A minibinder against a polymerase nucleotidyl transferase domain-containing protein

The target was a polymerase nucleotidyl transferase domain-containing protein from Campylobacterota, or possibly one domain of it.

Target sequence: MKDLFLLNTLKTLKPLLQKDGFIIDGVFGSYARDENTLQSDVDILYHLDDIFYSKYVGFTGFKKLDEIKKTISDSLGKKIDLAPKNNLSKTAQKYILSEVVYV

Starting binder sequence: SEELKRRAAEIVLHLLLKYGEKAYEVFEDEETFDKILKKAIEIMERPDYEQEELEKLIEEEIKKNQ

Computed backbone of the complex, before any changes:
């Protein structure tokens, strides 16, 4: 992956979001493969830990996840897609984990 | 199990992102959210379930509130 702004931005966000239990795992898709265009969404692999579930019960968890998605998108100046590491299909798991660039 | 409950919560929260304002209108109600979560857990007890089953569950609930 050649986009250093993307990597450095996610590395900056990771400890901040970890305080809320949102763990950035890495980048996959076109940005990870260096096939991205100006129109490409940034595909981000994440998981939630016990801190998240203890802090954000029920629908409040959705509101927080939506807020985090917006925070990452605004910081990158790009649309993003989130993928939940702990709920990948077998097909998605195979291709995502083979190409992910961990942050 | 607690692991299944967490996985169900995670995937339900994730799927709600695709419905935007409709997710807020329908699922901010705690009873409605809890109902969907329980049904999602039941679906996910089958290891061969398809994510489309979860999407249909959410979409059907949204339709009931239109």
């Amino acid at each position: 992956m050649k986009d250093l702004f993307l990597l450095n931005t996610l590395k900056t966000l990771k400890p901040l979001l970890q305080k809320d239990g949102f763990i950035i795992d890495g980048v996959f898709g076109s940005y990870a493969r260096d096939e991205n265009t100006l129109q490409s969404d940034v595909d981000i692999l994440y998981h939630l830990d016990d801190i998240f579930y203890s802090k954000y019960v029920g629908f409040t968890g959705f509101k927080k996840l939506d807020e985090i998605k917006k925070t990452i998108s605004d910081s990158l100046g790009k649309k993003i897609d989130l993928a939940p590491k702990n709920n990948l299909s077998k097909t998605a798991q195979k291709y995502i984990l083979s190409e992910v660039v961990y942050v | 199990s607690e692991e299944l409950k967490r996985r169900a919560a995670e995937i339900v929260l994730h799927l709600l992102l695709k419905y935007g304002e409709k997710a807020y209108e329908v699922f901010e109600d705690e009873e409605t959210f809890d109902k969907i979560l329980k049904k999602a857990i039941e679906i996910m007890e089958r290891p061969d379930y398809e994510q489309e089953e979860l999407e249909k569950l959410i979409e059907e609930e949204i339709k009931k509130n239109q």

Every structure and outcome described here was predicted by computation, and none was measured in an experiment.

The first mutant, I11L in helix 1 of the binder, outperformed the starting design in silico and became the template, the design to which later edits were made. Isoleucine and leucine both rested against target N87, so the contacts did not explain the gain. Leucine's greater preference for a helical backbone may have contributed.

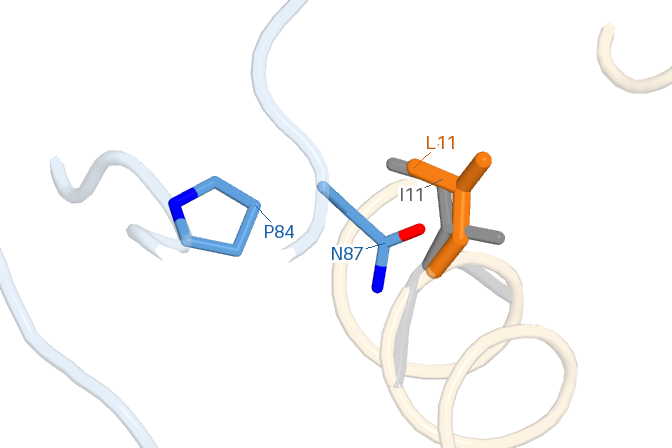
Binder edit I11L beside target P84 and N87, with the old side chain in gray, the new one in orange and target residues in blue. In every panel, a dashed line is a polar contact in that particular model; the text goes by what most predictions agree on, which may be fewer bonds.

L13Y, also in helix 1, was predicted to be beneficial and joined I11L in the template. Leucine had lain against target G61 and F62. Tyrosine kept those contacts, reached target F52 and G58, and hydrogen-bonded to the G58 backbone. Glycine leaves its main chain accessible, which plausibly suited a long side chain with a polar tip. Elsewhere, binder Q51 gained a hydrogen bond to the backbone of target N87.

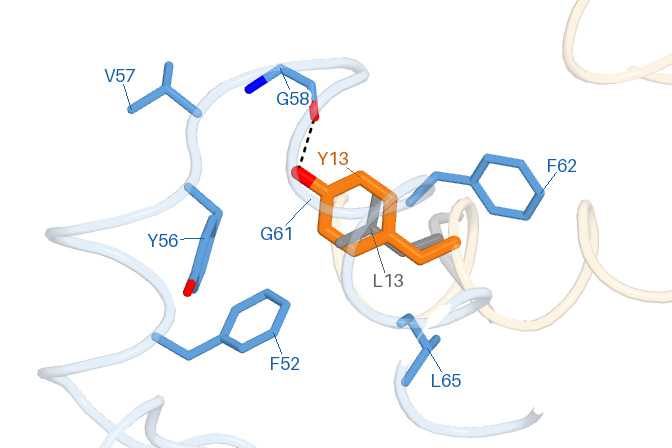
Binder edit L13Y among target residues including F52, G58, G61 and F62.

The helix 1 mutant E10K underperformed the template by a wide margin in silico. Glutamate had fitted against target L48 and P84 while hydrogen-bonding to N87. The mutant could not be placed reliably on the target, so its contacts were unknown. Lysine reverses the charge and its side chain cannot accept a hydrogen bond, either of which might have disrupted the site.

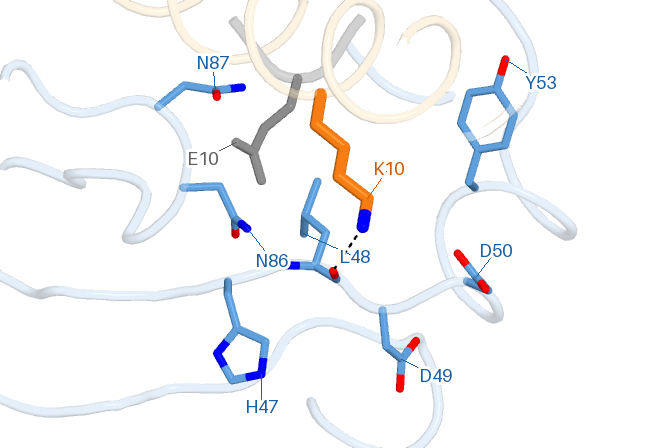
Binder edit E10K with target residues including L48, D50, Y53 and N87.

R6Q, near the start of helix 1, was predicted to be neutral and was not retained. Glutamine gave up arginine's salt bridge to target D50 but preserved the packing and backbone hydrogen bond with target Y53. Binder Q51 also lost its bond to target N87. The salt bridge apparently added little, as is common for charge pairs exposed to water.

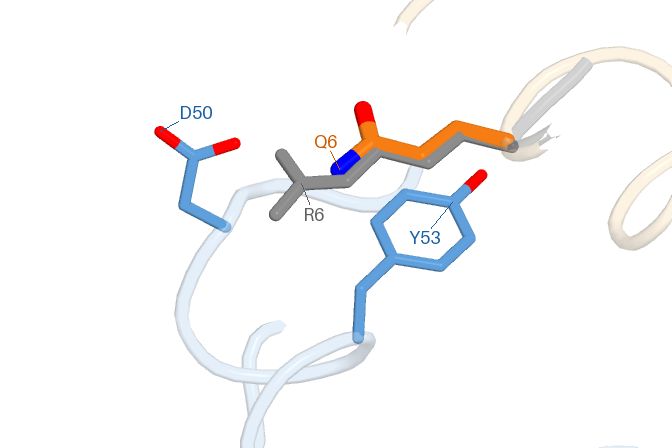
Binder edit R6Q beside target D50 and Y53.

Y13Q performed on a par with the template in silico, and tyrosine stayed. Glutamine no longer packed against target F52 or G58, but still met G61 and F62 and hydrogen-bonded to the G58 backbone, while some contacts shifted along helix 1. An aromatic ring therefore seemed dispensable here when a flexible amide could make the same bond.

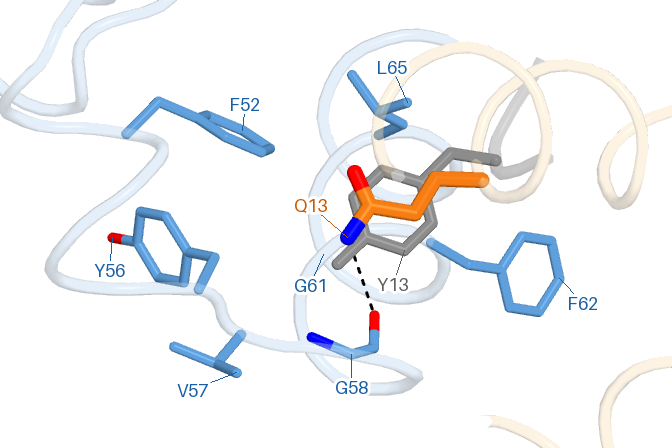
Binder edit Y13Q near target F52, G58, G61 and F62.

In a loop of the binder, Y49L was predicted to be deleterious. Tyrosine had only grazed target N87, and leucine made no lasting contact with the target. Binder Y13 lost its packing against target G58, although new polar contacts appeared, including a salt bridge from binder E50 to target K90. These mixed changes offered no clear explanation; tyrosine may have supported the binder's own fold.

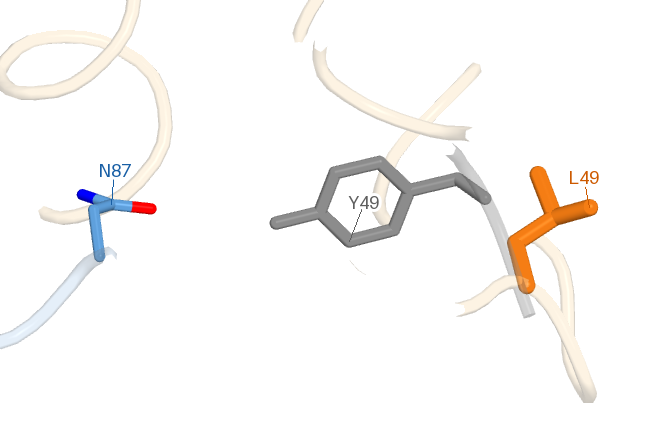
Binder edit Y49L next to target N87.

With Y13S, the binder greatly underperformed in silico. Serine retained contact with target F62 but lost F52, G58 and G61, along with the backbone hydrogen bond. Other contacts rearranged, with binder A23 leaving target F62 and binder F33 meeting it. Although serine has a hydroxyl, as tyrosine does, it was probably too short to reach the target backbone or fill the space.

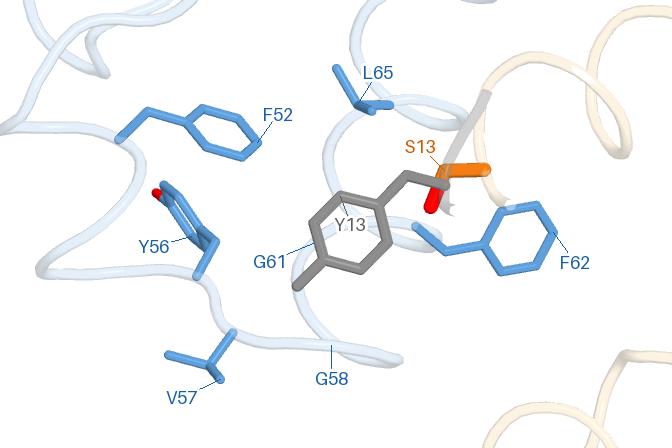
Binder edit Y13S with target F52, G58, G61, F62 and their neighbors.

The prediction for Y13H was deleterious. Histidine lost tyrosine's packing against target F52 and G58 but kept G61, F62 and the bond to the G58 backbone. The hydrogen bonds from binder R6 to target Y53 and binder Q51 to target N87 disappeared. Glutamine had made the same direct contacts without penalty, so these did not explain the result; the rigid imidazole may have formed the bond with poorer geometry.

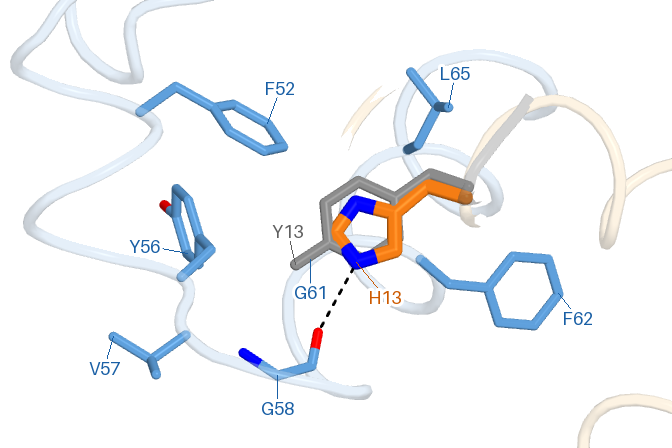
Binder edit Y13H alongside target F52, G58, G61 and F62.

Farther along helix 1, L17Q was predicted to be neutral, and the template kept leucine. That residue had nestled against target F62, L65, D66 and K69, whereas glutamine only brushed F62, K69 and L82. Binder Y13 picked up contact with target L65, perhaps in compensation. A broad set of contacts evidently did not make this leucine essential.

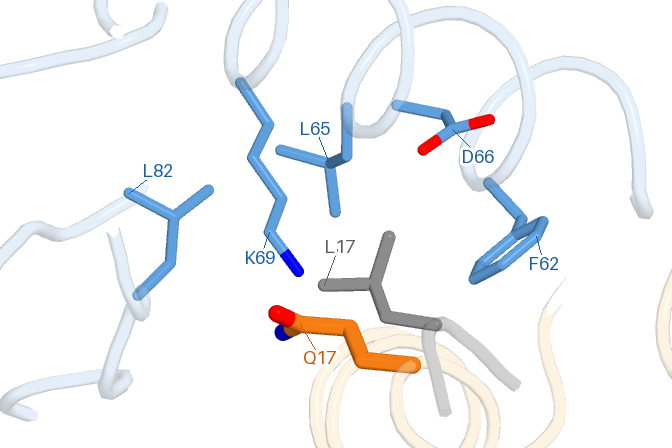
Binder edit L17Q among target F62, L65, D66, K69 and L82.

Q51N, in helix 4, roughly matched the template in silico and was not adopted. Asparagine is a methylene shorter than glutamine, and it lost the hydrogen bond to the backbone of target N87 without finding another stable partner. That bond therefore seemed minor, and its loss was an unlikely cause of the penalties in other mutants.

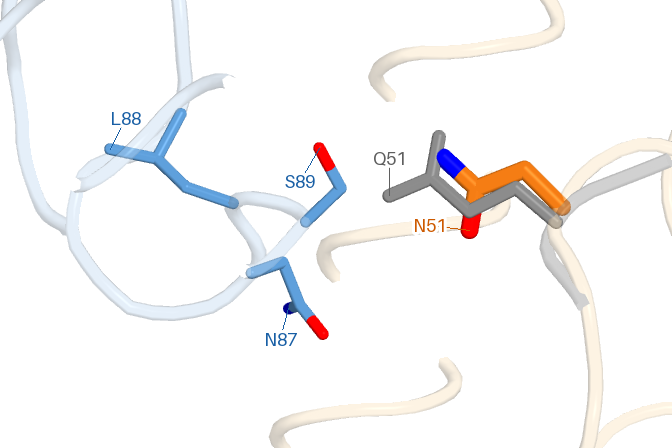
Binder edit Q51N beside target N87, L88 and S89.

For L11Y the predicted effect was neutral, leaving leucine in place. Tyrosine leaned on target N87 just as leucine had, and its ring and hydroxyl found no new partner. The position appeared to have room for bulk without rewarding it. Both residues lack isoleucine's beta branch, consistent with a helix effect behind the earlier gain.

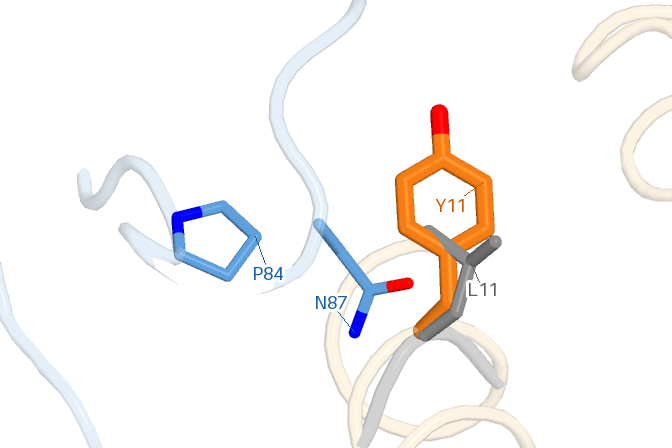
Binder edit L11Y near target P84 and N87.

Y24H, in helix 2, was predicted to be strongly deleterious. Tyrosine had spanned target F59, F62, K63 and D66 and hydrogen-bonded to D66. Histidine kept the bond but packed only against F62, and binder L17 drew away from target L65 and K69. Since the hydrogen bond survived, tyrosine's value probably lay largely in the surface covered by its bigger, more hydrophobic ring.

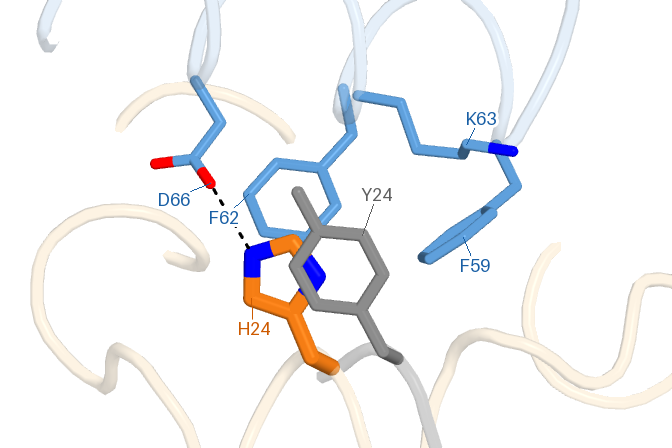
Binder edit Y24H among target F59, F62, K63 and D66.

The E10L mutant underperformed in silico. Leucine maintained packing with target L48 and P84 and extended it to Y46 and N87, but could not reproduce glutamate's hydrogen bond to N87. Binder R6, L17 and Q51 also lost contacts. Together with E10K, this suggested that the site favored a hydrogen-bond acceptor or negative charge, for which extra nonpolar contact was no substitute.

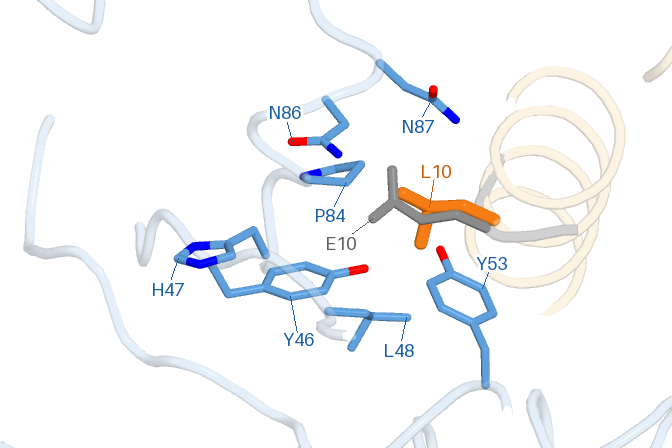
Binder edit E10L with target residues including Y46, L48, P84 and N87.

In helix 2, F27L underperformed severely in silico. Phenylalanine had sat against target F59, and leucine touched both F59 and F62. Meanwhile, binder E28 lost target F59 and binder L17 lost target K69, among other shifts. The direct contacts alone did not account for so large a penalty, but an aliphatic side chain may have been a poor replacement for packing between aromatic rings.

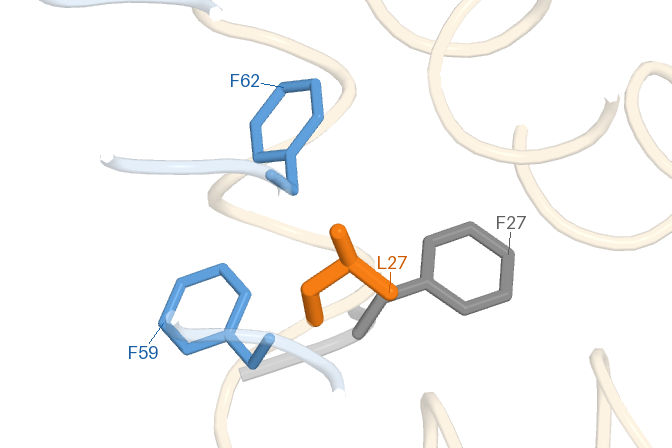
Binder edit F27L beside target F59 and F62.

R6L was predicted to be neutral, and arginine remained in the template. Leucine lost the salt bridge to target D50 while keeping the packing and backbone hydrogen bond with target Y53. As with glutamine, a side chain with enough hydrocarbon to lie against that tyrosine seemed sufficient, with or without a positive charge.

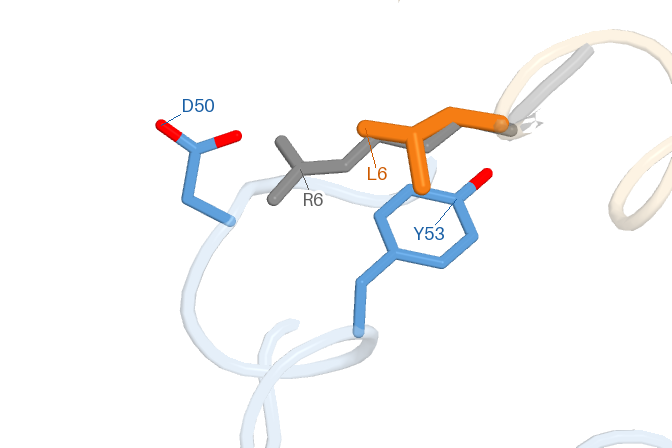
Binder edit R6L near target D50 and Y53.

A deleterious effect was predicted for L16A, in helix 1. Leucine had pressed against target F62, which alanine scarcely reached. Binder F27 moved from target F59 to F62, and binder F33 also lost F59. Shortening the side chain probably left a gap in the hydrophobic cluster that its neighbors filled imperfectly.

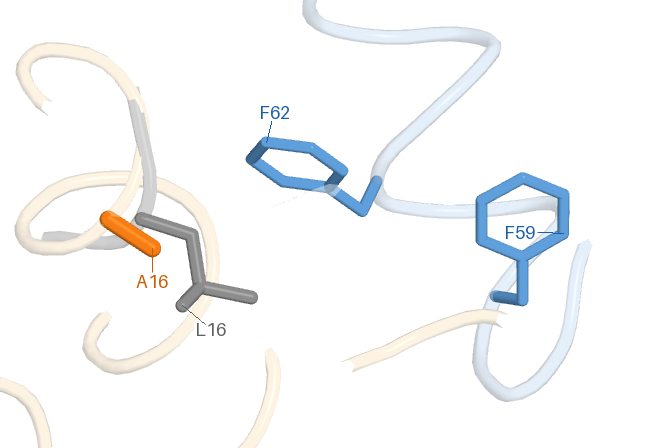
Binder edit L16A with target F59 and F62.

L16Y heavily underperformed the template in silico. Tyrosine still contacted target F62, as leucine had, but binder A23 lost that residue and binder Y24 lost target F59 and K63. The larger side chain may have crowded helix 2 away from the target. Considered alongside L16A, the result pointed to a space suited to a medium-sized hydrophobic residue.

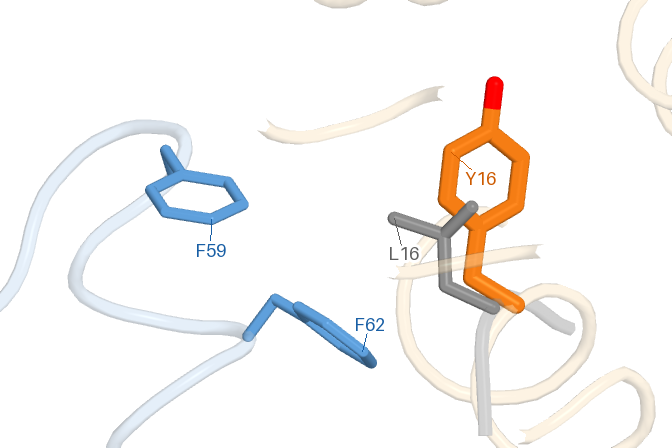
Binder edit L16Y alongside target F59 and F62.

R7H, in helix 1, came out level with the template in silico and was not carried forward. Arginine and histidine each showed a backbone hydrogen bond with target N87. Neither the length nor the charge of arginine appeared necessary for that contact.

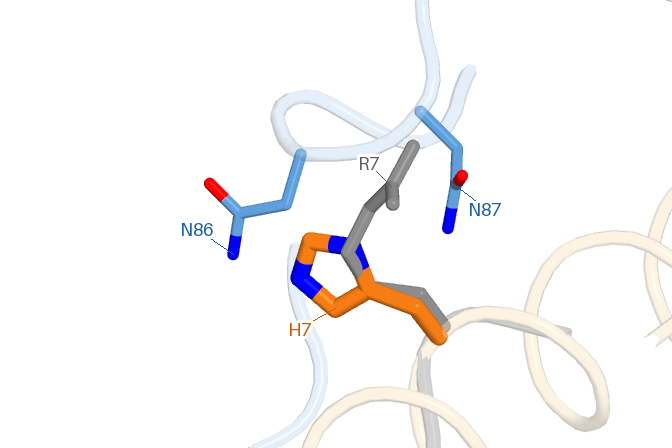
Binder edit R7H beside target N86 and N87.

The best design overall carried I11L and L13Y. It far outperformed the starting design in silico, and its interface was predicted with confidence.

Final binder sequence: SEELKRRAAELVYHLLLKYGEKAYEVFEDEETFDKILKKAIEIMERPDYEQEELEKLIEEEIKKNQ

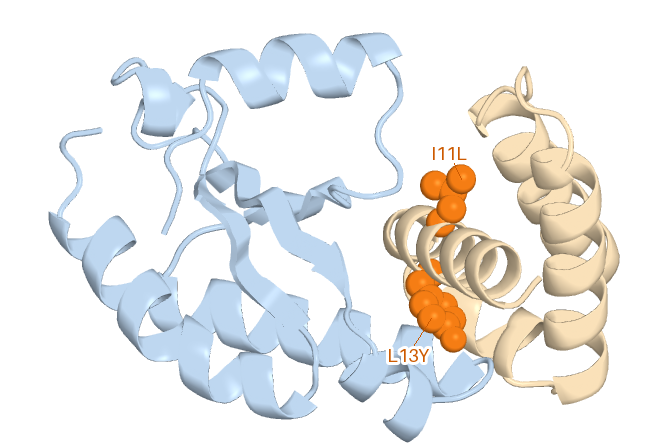
The final complex, with the target in pale blue, the binder in pale orange and the side chains changed by I11L and L13Y as orange spheres.

The predictions favored a binder that enclosed target F59 and F62 in closely fitted hydrophobic side chains. On the binder, this meant tyrosine at position 24, phenylalanine at 27 and a medium-sized leucine at 16. Binder position 13 did best with tyrosine or glutamine, each able to cover target G61 and F62 and donate a hydrogen bond to the G58 backbone. Near target P84 and N87, the preferred binder residues were a hydrogen-bonding glutamate at 10 and leucine or tyrosine, rather than isoleucine, at 11.

Binder positions 6, 7, 17 and 51 tolerated the replacements tried. The predictions argued against lysine or leucine at binder position 10, serine or histidine at 13, a much smaller or larger residue at 16, histidine at 24 and loss of the aromatic ring at 27. They also favored keeping binder Y49, despite its marginal contact with the target.